# Tuning a minibinder for a muconolactone isomerase domain

The target is a muconolactone isomerase domain-containing protein from Bacteroidota.

Target sequence: MNQFMVEILLPTYMSDALFAYLPQQQRVVNKLFKQGIICSYSFALNRSKIWIVFNCACKSDVADFVEQFPIAAYTDYTISELAFSEQLDYAISTMSLN

Starting binder: MRSPRESAELLREMVEEFRRRFGPGSLRVSYERLLEFTKRFFRERGQEELLEEVIEAGEPALRMLYLLAMSEEEYRELVRRSQ

Modelled complex:
């Protein structure tokens, strides 16, 4: 399994269709999280971009997932294969060893 | 089945009503309060199916809807105040 960064570009004008698909988009993302296919989903504060990290065998599998997104018809995207991706683990403090 | 236009109109109306109720602090409202308002809004209008879709999507979807529904002027003002 390899890792890929997807950058999705949102249009400056938010059509009714794109706006109405946002809940369905998030439900698809939630499913992919549960399956371990994605491990990161971020939205820019300036509203222009979504970033997603995929765990897939190849770039074409990533493209297939992105093309199936509810918002796909309204957005553009790029895919970059990652040499690594690292996240800080915060699990210990929530267990309350006190 | 509801068209995308009809869904978008209801979602934009919901966000506009939320902003009227909570004012400039809308993005800082807890998800619990945001969700409770959303439930009331859709239930009062008999829109249970759309409500279920929004709830199943969860907090990120609701936050995105609020952010994207803002006018450019409202968004810039909100970001400026949060600094």
């Amino acid at each position: 399994m390899n890792q890929f960064m997807v950058e999705i570009l949102l249009p400056t004008y938010m059509s009714d269709a794109l706006f109405a698909y946002l809940p369905q988009q998030q439900r698809v993302v939630n499913k992919l999280f549960k399956q371990g296919i994605i491990c990161s989903y971020s939205f820019a504060l300036n509203r222009s971009k979504i970033w997603i990290v995929f765990n897939c065998a190849c770039k074409s599998d990533v493209a297939d997932f992105v093309e199936q997104f509810p918002i796909a018809a309204y957005t553009d995207y790029t895919i970059s294969e990652l040499a690594f991706s690292e996240q800080l683990d915060y699990a210990i403090s929530t267990m309350s060893l006190n | 089945m509801r068209s995308p236009r009809e869904s978008a109109e209801l979602l934009r109306e919901m966000v506009e009503e939320f902003r009227r109720r909570f004012g400039p602090g809308s993005l800082r409202v807890s998800y619990e309060r945001l969700l409770e308002f959303t439930k009331r809004f859709f239930r009062e209008r008999g829109q249970e199916e759309l409500l279920e879709e929004v709830i199943e999507a969860g907090e990120p979807a609701l936050r995105m809807l609020y952010l994207l529904a803002m006018s450019e002027e409202e968004y810039r003002e909100l970001v400026r105040r949060s600094q």

All structures here are computed, so every binding effect is a prediction, not a measurement.

## 1. R12L/E56K

Binder Arg12 forms a salt bridge with target Asp16, hydrogen-bonds to the Met14 backbone and rests on Phe19. Binder Glu56 lies against target Arg27. Would swapping our baseline, the starting binder, for this design be an improvement?

No, it is a predicted setback, so the baseline stays. Leu12 keeps only the Phe19 contact, and Lys56 just grazes target Arg27 and Asn30. Losing polar bonds and placing a positive charge near arginine could both hurt.

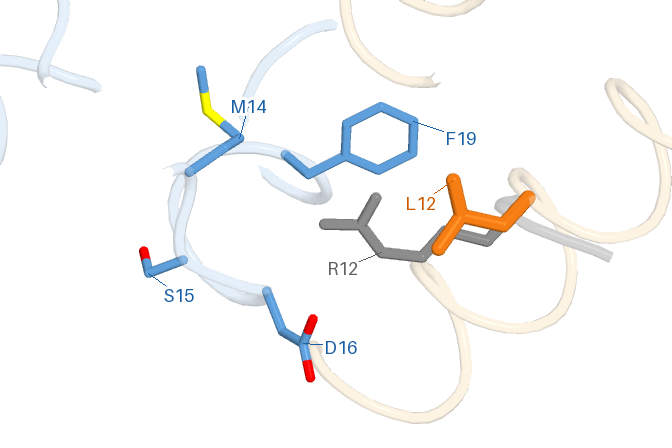
R12L, with the old side chain gray, the new one orange, and target Met14, Ser15, Asp16 and Phe19 blue. Here and below, any dashes link polar atoms that lie close in one sampled model; a bond that most other predictions lack is treated as absent in the text.

## 2. E72D/Y75L

On the binder's fifth helix, Glu72 pairs with target Arg47, while Tyr75 lies along the target's Leu45–Arg47 loop and hydrogen-bonds to its backbone. Does binding rise after these changes?

No, predicted binding stays about flat, and neither is kept. Asp72 preserves the salt bridge. Leu75 loses the hydrogen bonds but still touches target Asn46 and Arg47, and binder Leu68 gains a backbone bond to Arg47. The tyrosine's bonds appear dispensable.

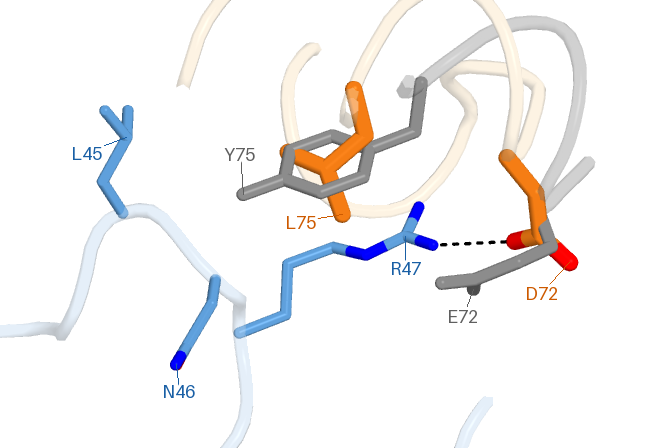
E72D/Y75L beside target Leu45, Asn46 and Arg47.

## 3. A57P/L68V

Binder Ala57 meets target Pro23, Gln26 and Asn30. Leu68, on the binder's fourth helix, nestles among target Met14, Phe19, Leu22, Phe43 and Arg47. Would this design be preferred over the baseline?

No, neither is predicted to bind better, so the baseline stands. Pro57 adds contact with target Arg27 and Val68 keeps the hydrophobic partners, though binder Pro60 and Tyr75 lose contacts. Valine seems large enough for this patch.

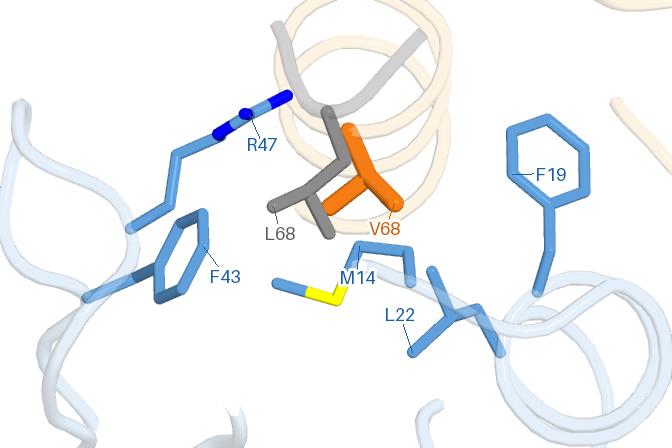
L68V among target Met14, Phe19, Leu22, Phe43 and Arg47.

## 4. L65E/E72K

Binder Leu65 covers target Phe19 and Leu22, and binder Glu72 pairs with target Arg47. Are these changes affinity-enhancing, affinity-reducing or neutral?

They are predicted to be strongly affinity-reducing, and no reliable bound arrangement emerges. Burying glutamate against hydrophobic side chains is probably costly, and lysine may repel Arg47.

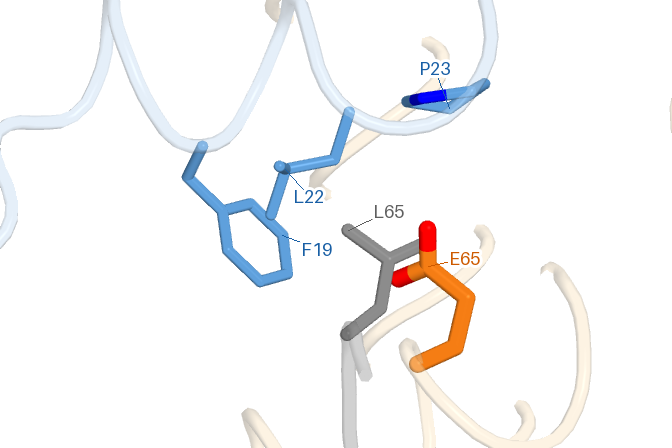
L65E near target Phe19, Leu22 and Pro23.

## 5. R19I/Y66L

Binder Arg19 and Tyr66, on the first and fourth helices, make no consistent contact with the target. Will the target be bound less tightly once they are replaced?

No, the prediction is tighter binding, and this design becomes the baseline. Neither new residue engages the target. Binder Ala8 and Leu11 now reach target Ala20 and Pro23, respectively, while other contacts lapse. The contacts don't explain the gain, though the helices may settle together differently.

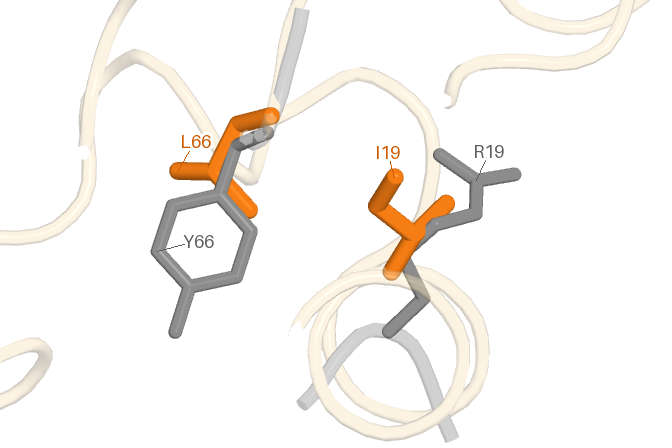
R19I/Y66L, with no target residue close enough to draw.

## 6. L65I/L68A

Binder Leu65 touches target Phe19 and Leu22, while binder Leu68 sits on target Met14 and Phe43. Would adopting this design improve our binder?

No, it models as a step back. Ile65 adds target Pro23, and Ala68 trades Phe43 for Phe19. Alanine may underfill a space that valine could fill, and isoleucine's branching near the backbone may fit poorly.

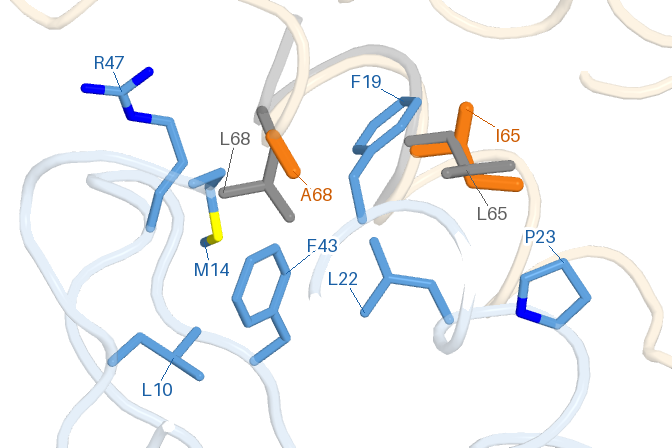
L65I/L68A facing target Met14, Phe19, Leu22, Pro23 and Phe43.

## 7. L67Y/M70E

Binder Leu67 lies against target Phe43, Leu45 and Arg47. Its backbone hydrogen-bonds to Arg47, as does that of binder Met70 in the following loop. Does affinity go up?

No, computed affinity falls. Tyr67 bonds to the Leu45 backbone but leaves Phe43 and Arg47, and Glu70 disengages. A new bond from binder Ser71 to Arg47 apparently cannot replace the original grip on this loop.

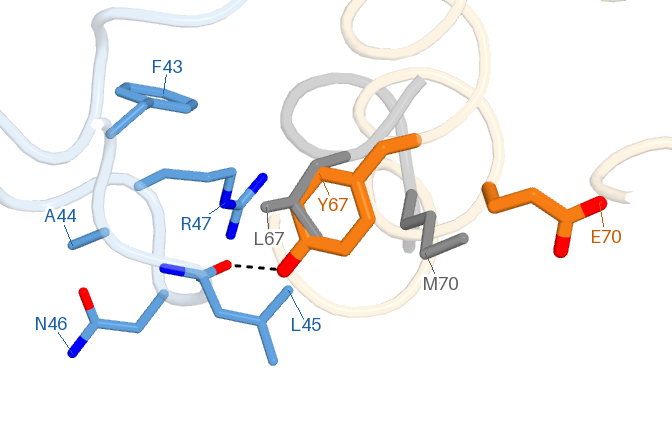
L67Y/M70E along target Phe43 through Arg47.

## 8. R5Q/A69F

Binder Arg5 only brushes target Asp16, while binder Ala69 sits against target Phe19. Would this design engage the target better than the baseline?

No, the baseline is predicted to bind far better. Phe69 still touches Phe19, but binder Leu11, Arg12 and Met64 lose their packing against target Pro23, Phe19 and Ile50, respectively. The large ring may wedge the surfaces apart.

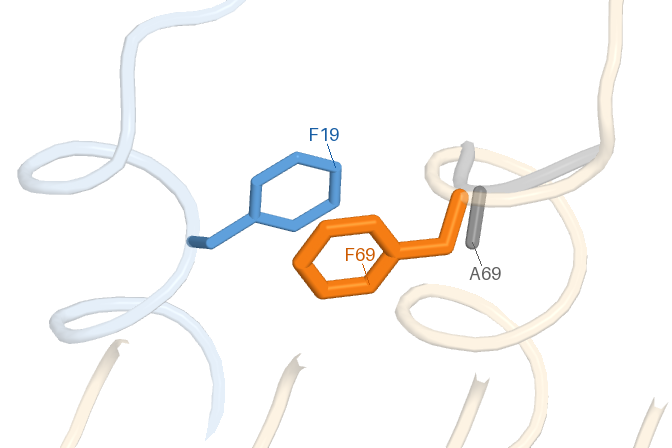
A69F next to target Phe19.

## 9. Y75L/S82L

On the binder's fifth helix, Tyr75 rests on target Asn46 and Arg47, and Ser82 skims target Leu45. Does this pair enhance affinity, reduce it or leave it alone?

It enhances predicted affinity and joins the baseline. Leu75 keeps Arg47, Leu82 still only skims Leu45, and binder Leu68 gains target Phe19 and Leu22. Better seating on the hydrophobic patch may be responsible. Y75L also appeared in a neutral pair, but on another baseline, so the credit remains unassigned.

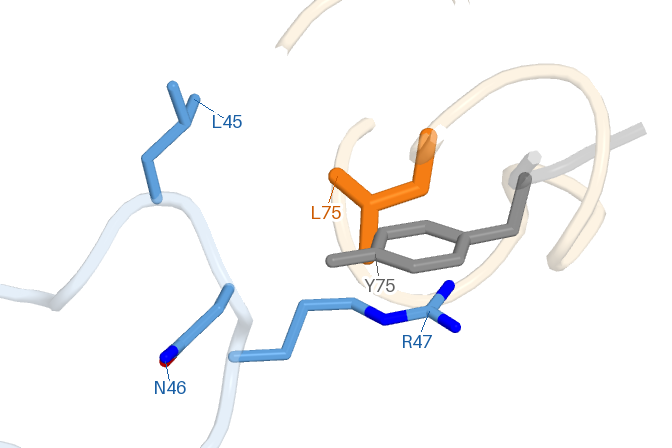
Y75L beside target Leu45, Asn46 and Arg47.

## 10. L68W/L82Y

Binder Leu68 now contacts target Met14, Phe19, Leu22, Phe43 and Arg47, while binder Leu82 hardly reaches target Leu45. Will the target be held less tightly?

Yes, much less tightly in the prediction. Trp68 keeps those partners and adds target Leu10 and Leu18, while Tyr82 grazes target Asn98. Touching more residues need not mean fitting better: tryptophan probably crowds the site.

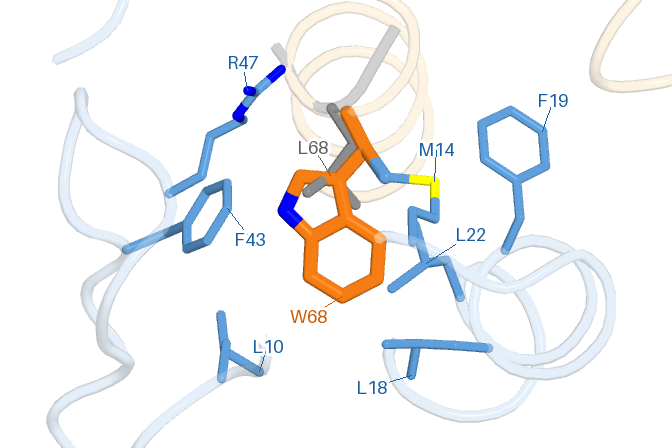
L68W among target Leu10, Met14, Leu18, Phe19, Leu22 and Phe43.

## 11. A61Y/L67V

On the binder's fourth helix, Ala61 faces target Gln26, and Leu67 meets target Phe43, Leu45 and Arg47. Would switching to this design be an upgrade?

No, it is a large predicted setback. Val67 keeps leucine's partners, and Tyr61 spreads onto target Leu22 and Pro23. However, binder Glu53 and Glu56 lose contacts with target Arg27, suggesting that tyrosine's bulk displaces the third helix.

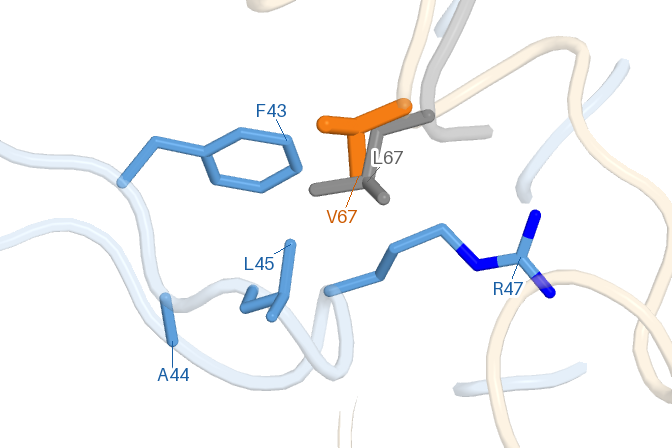
L67V against target Phe43, Ala44, Leu45 and Arg47.

## 12. L67T/E72K

Binder Leu67 touches target Phe43 and Leu45 and makes a backbone bond to Arg47, the salt-bridge partner of binder Glu72. Does binding strengthen?

No, modeled binding weakens. Thr67 keeps the packing but loses the backbone bond, and Lys72 scarcely meets Arg47. A looser hold on that arginine and a more polar residue beside Phe43 are both plausible causes.

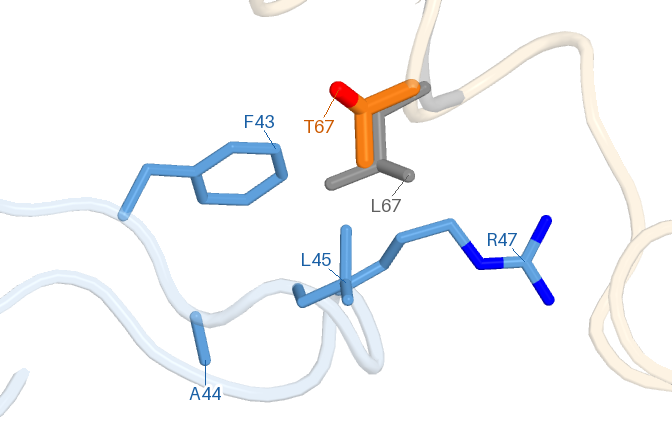
L67T near target Phe43, Ala44, Leu45 and Arg47.

## 13. R12Y/M64L

Binder Arg12 pairs with target Asp16 and leans on Phe19. Binder Met64 reaches the target's strands at Phe43 and Ile50. Is this design preferable to the baseline?

No, the baseline is expected to bind much better. Tyr12 keeps Phe19 without the salt bridge, and Leu64 keeps Phe43 without Ile50. Arginine's charge and methionine's flexible reach may both matter.

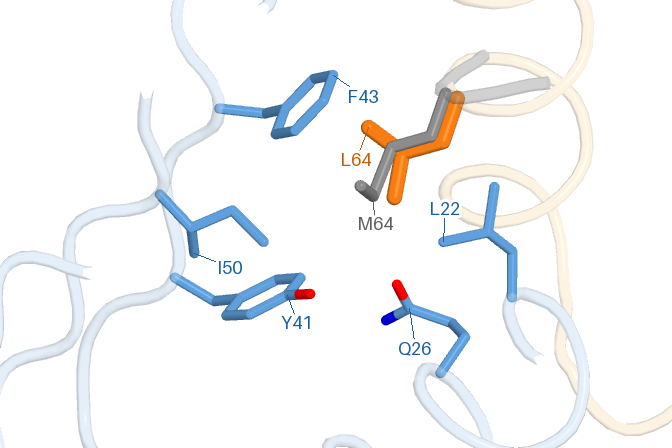
M64L with target Leu22, Gln26, Tyr41, Phe43 and Ile50.

## 14. A69S/L78A

In the current baseline, binder Ala69 and Leu78 make only glancing contact with target Phe19 and Leu45, respectively. Is this pair affinity-enhancing, affinity-reducing or neutral?

It is predicted to be affinity-enhancing, and both changes are kept. Ser69 settles against Phe19, while Ala78 has no lasting target contact. Serine may fill a little space without crowding, but other packing is lost, so the contacts explain the gain only partly.

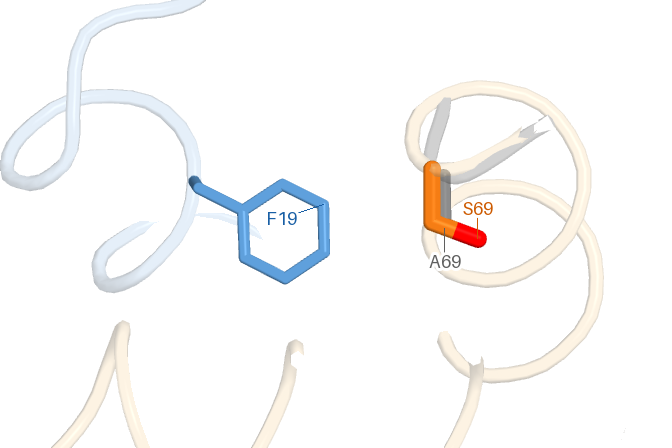
A69S beside target Phe19.

## 15. R5E/Q47E

Binder Arg5 grazes target Asp16, and binder Gln47 sits in a loop with no regular target partner. Will the target be bound less tightly?

No, about equally tightly by prediction, and the baseline is unchanged. Neither glutamate engages the target, which probably explains why the added negative charge matters so little.

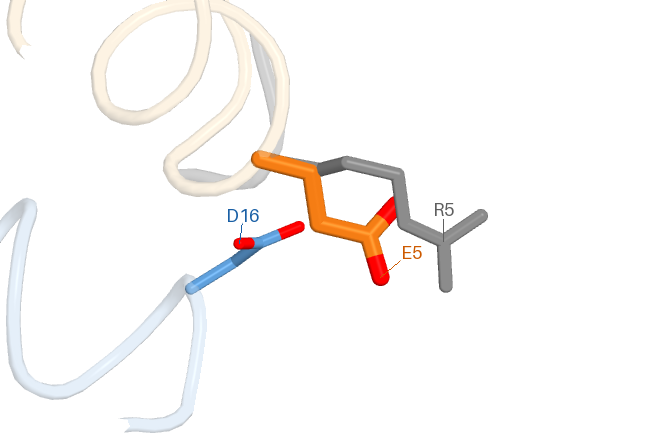
R5E near target Asp16.

## 16. E32G/L65Y

Glu32, on the binder's second helix, is outside the interface, while binder Leu65 covers target Phe19 and Leu22. Would trading the baseline for this design help?

No, the modeled setback is large. Tyr65 shifts from Phe19 toward target Pro23, and binder Leu11 also loses Phe19. The ring may disrupt this cluster, and glycine may destabilize its helix.

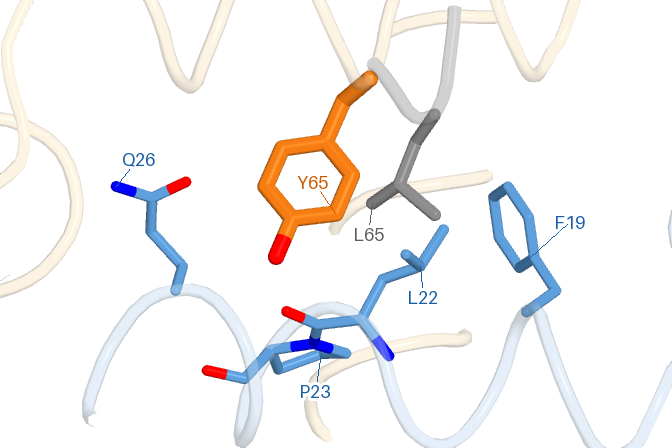
L65Y facing target Phe19, Leu22, Pro23 and Gln26.

## 17. A8L/L65I

Ala8, on the binder's first helix, tucks against target Asp16 and Ala20. Binder Leu65 rests on target Phe19 and Leu22. Does binding increase?

No, predicted binding drops sharply, even though Leu8 adds target Phe19 and Ile65 adds target Pro23. The contacts offer no clear explanation. Leucine may be too large for alanine's spot, and both designs containing L65I fare badly.

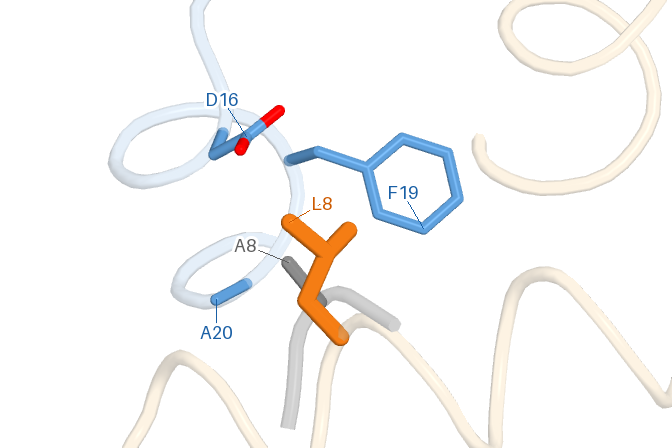
A8L against target Asp16, Phe19 and Ala20.

## 18. L11K/L65K

Binder Leu11 and Leu65 converge on target Phe19, also touching Pro23 and Leu22, respectively. Would the lysine design be favored over the baseline?

No, the baseline's predicted binding is far better, and the new design finds no dependable placement on the target. Burying charges on this nonpolar surface likely strips them of water with little compensation.

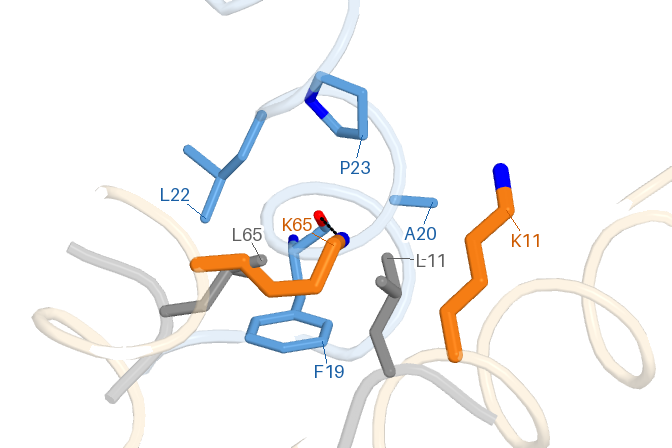
L11K/L65K near target Phe19, Ala20, Leu22 and Pro23.

## 19. A61L/L67T

Binder Ala61 touches target Gln26, while binder Leu67 meets target Phe43 and bonds through its backbone to Arg47. Do these changes raise affinity, lower it or leave it level?

They lower computed affinity. Leu61 adds target Leu22 and Pro23, and Thr67 keeps the backbone bond, but binder Ala8 and Leu11 lose target Asp16 and Phe19, respectively. As with tyrosine, bulk at position 61 may unseat neighboring helices.

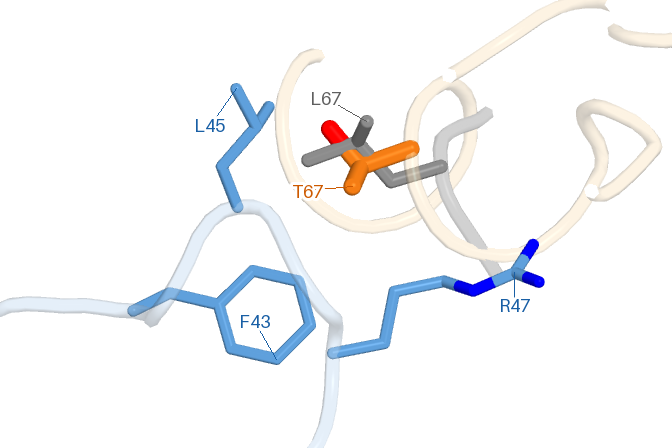
L67T beside target Phe43, Leu45 and Arg47.

## What this target wants

Design 14 is the best overall, with predicted binding far better than the starting binder's. It carries R19I/Y66L/A69S/Y75L/L78A/S82L.

Final binder: MRSPRESAELLREMVEEFIRRFGPGSLRVSYERLLEFTKRFFRERGQEELLEEVIEAGEPALRMLLLLSMSEEELREAVRRLQ

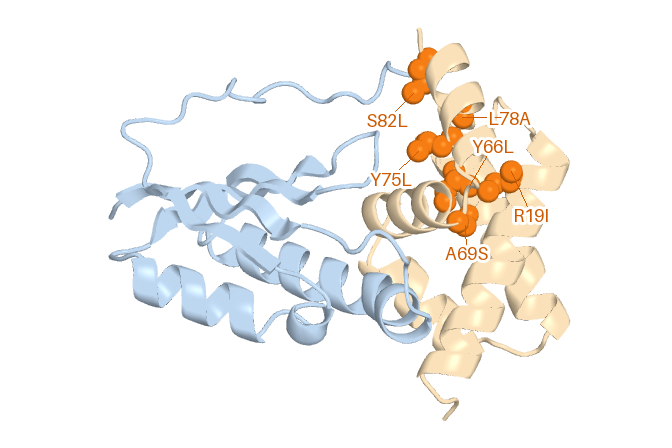
The final complex, with the target pale blue, the binder pale orange and side chains that differ from the start as orange spheres.

Because all changes come in pairs, preferences at single positions are inferences. The predictions favor medium-sized hydrophobic side chains over the target's Phe19, Leu22 and Phe43: leucine at binder positions 11, 65, 67 and 68, with valine apparently tolerated at 68, and methionine at 64 to reach target Ile50.

Around that center, they favor binder Arg12 opposite target Asp16, backbone bonds from binder Leu67 and Met70 to target Arg47, and binder Glu53 and Glu56 beside target Arg27. Binder positions 8, 61 and 69 do best when small. On the fifth helix, nonpolar Leu75, Val79 and Leu82 cover target Arg47 and Leu45.

The predictions argue against charges at binder positions 11 and 65, aromatic rings in the closely packed center, and lysine facing the target's arginines. Every predicted gain comes from changes at the rim or outside the interface, with the central side chains left in place.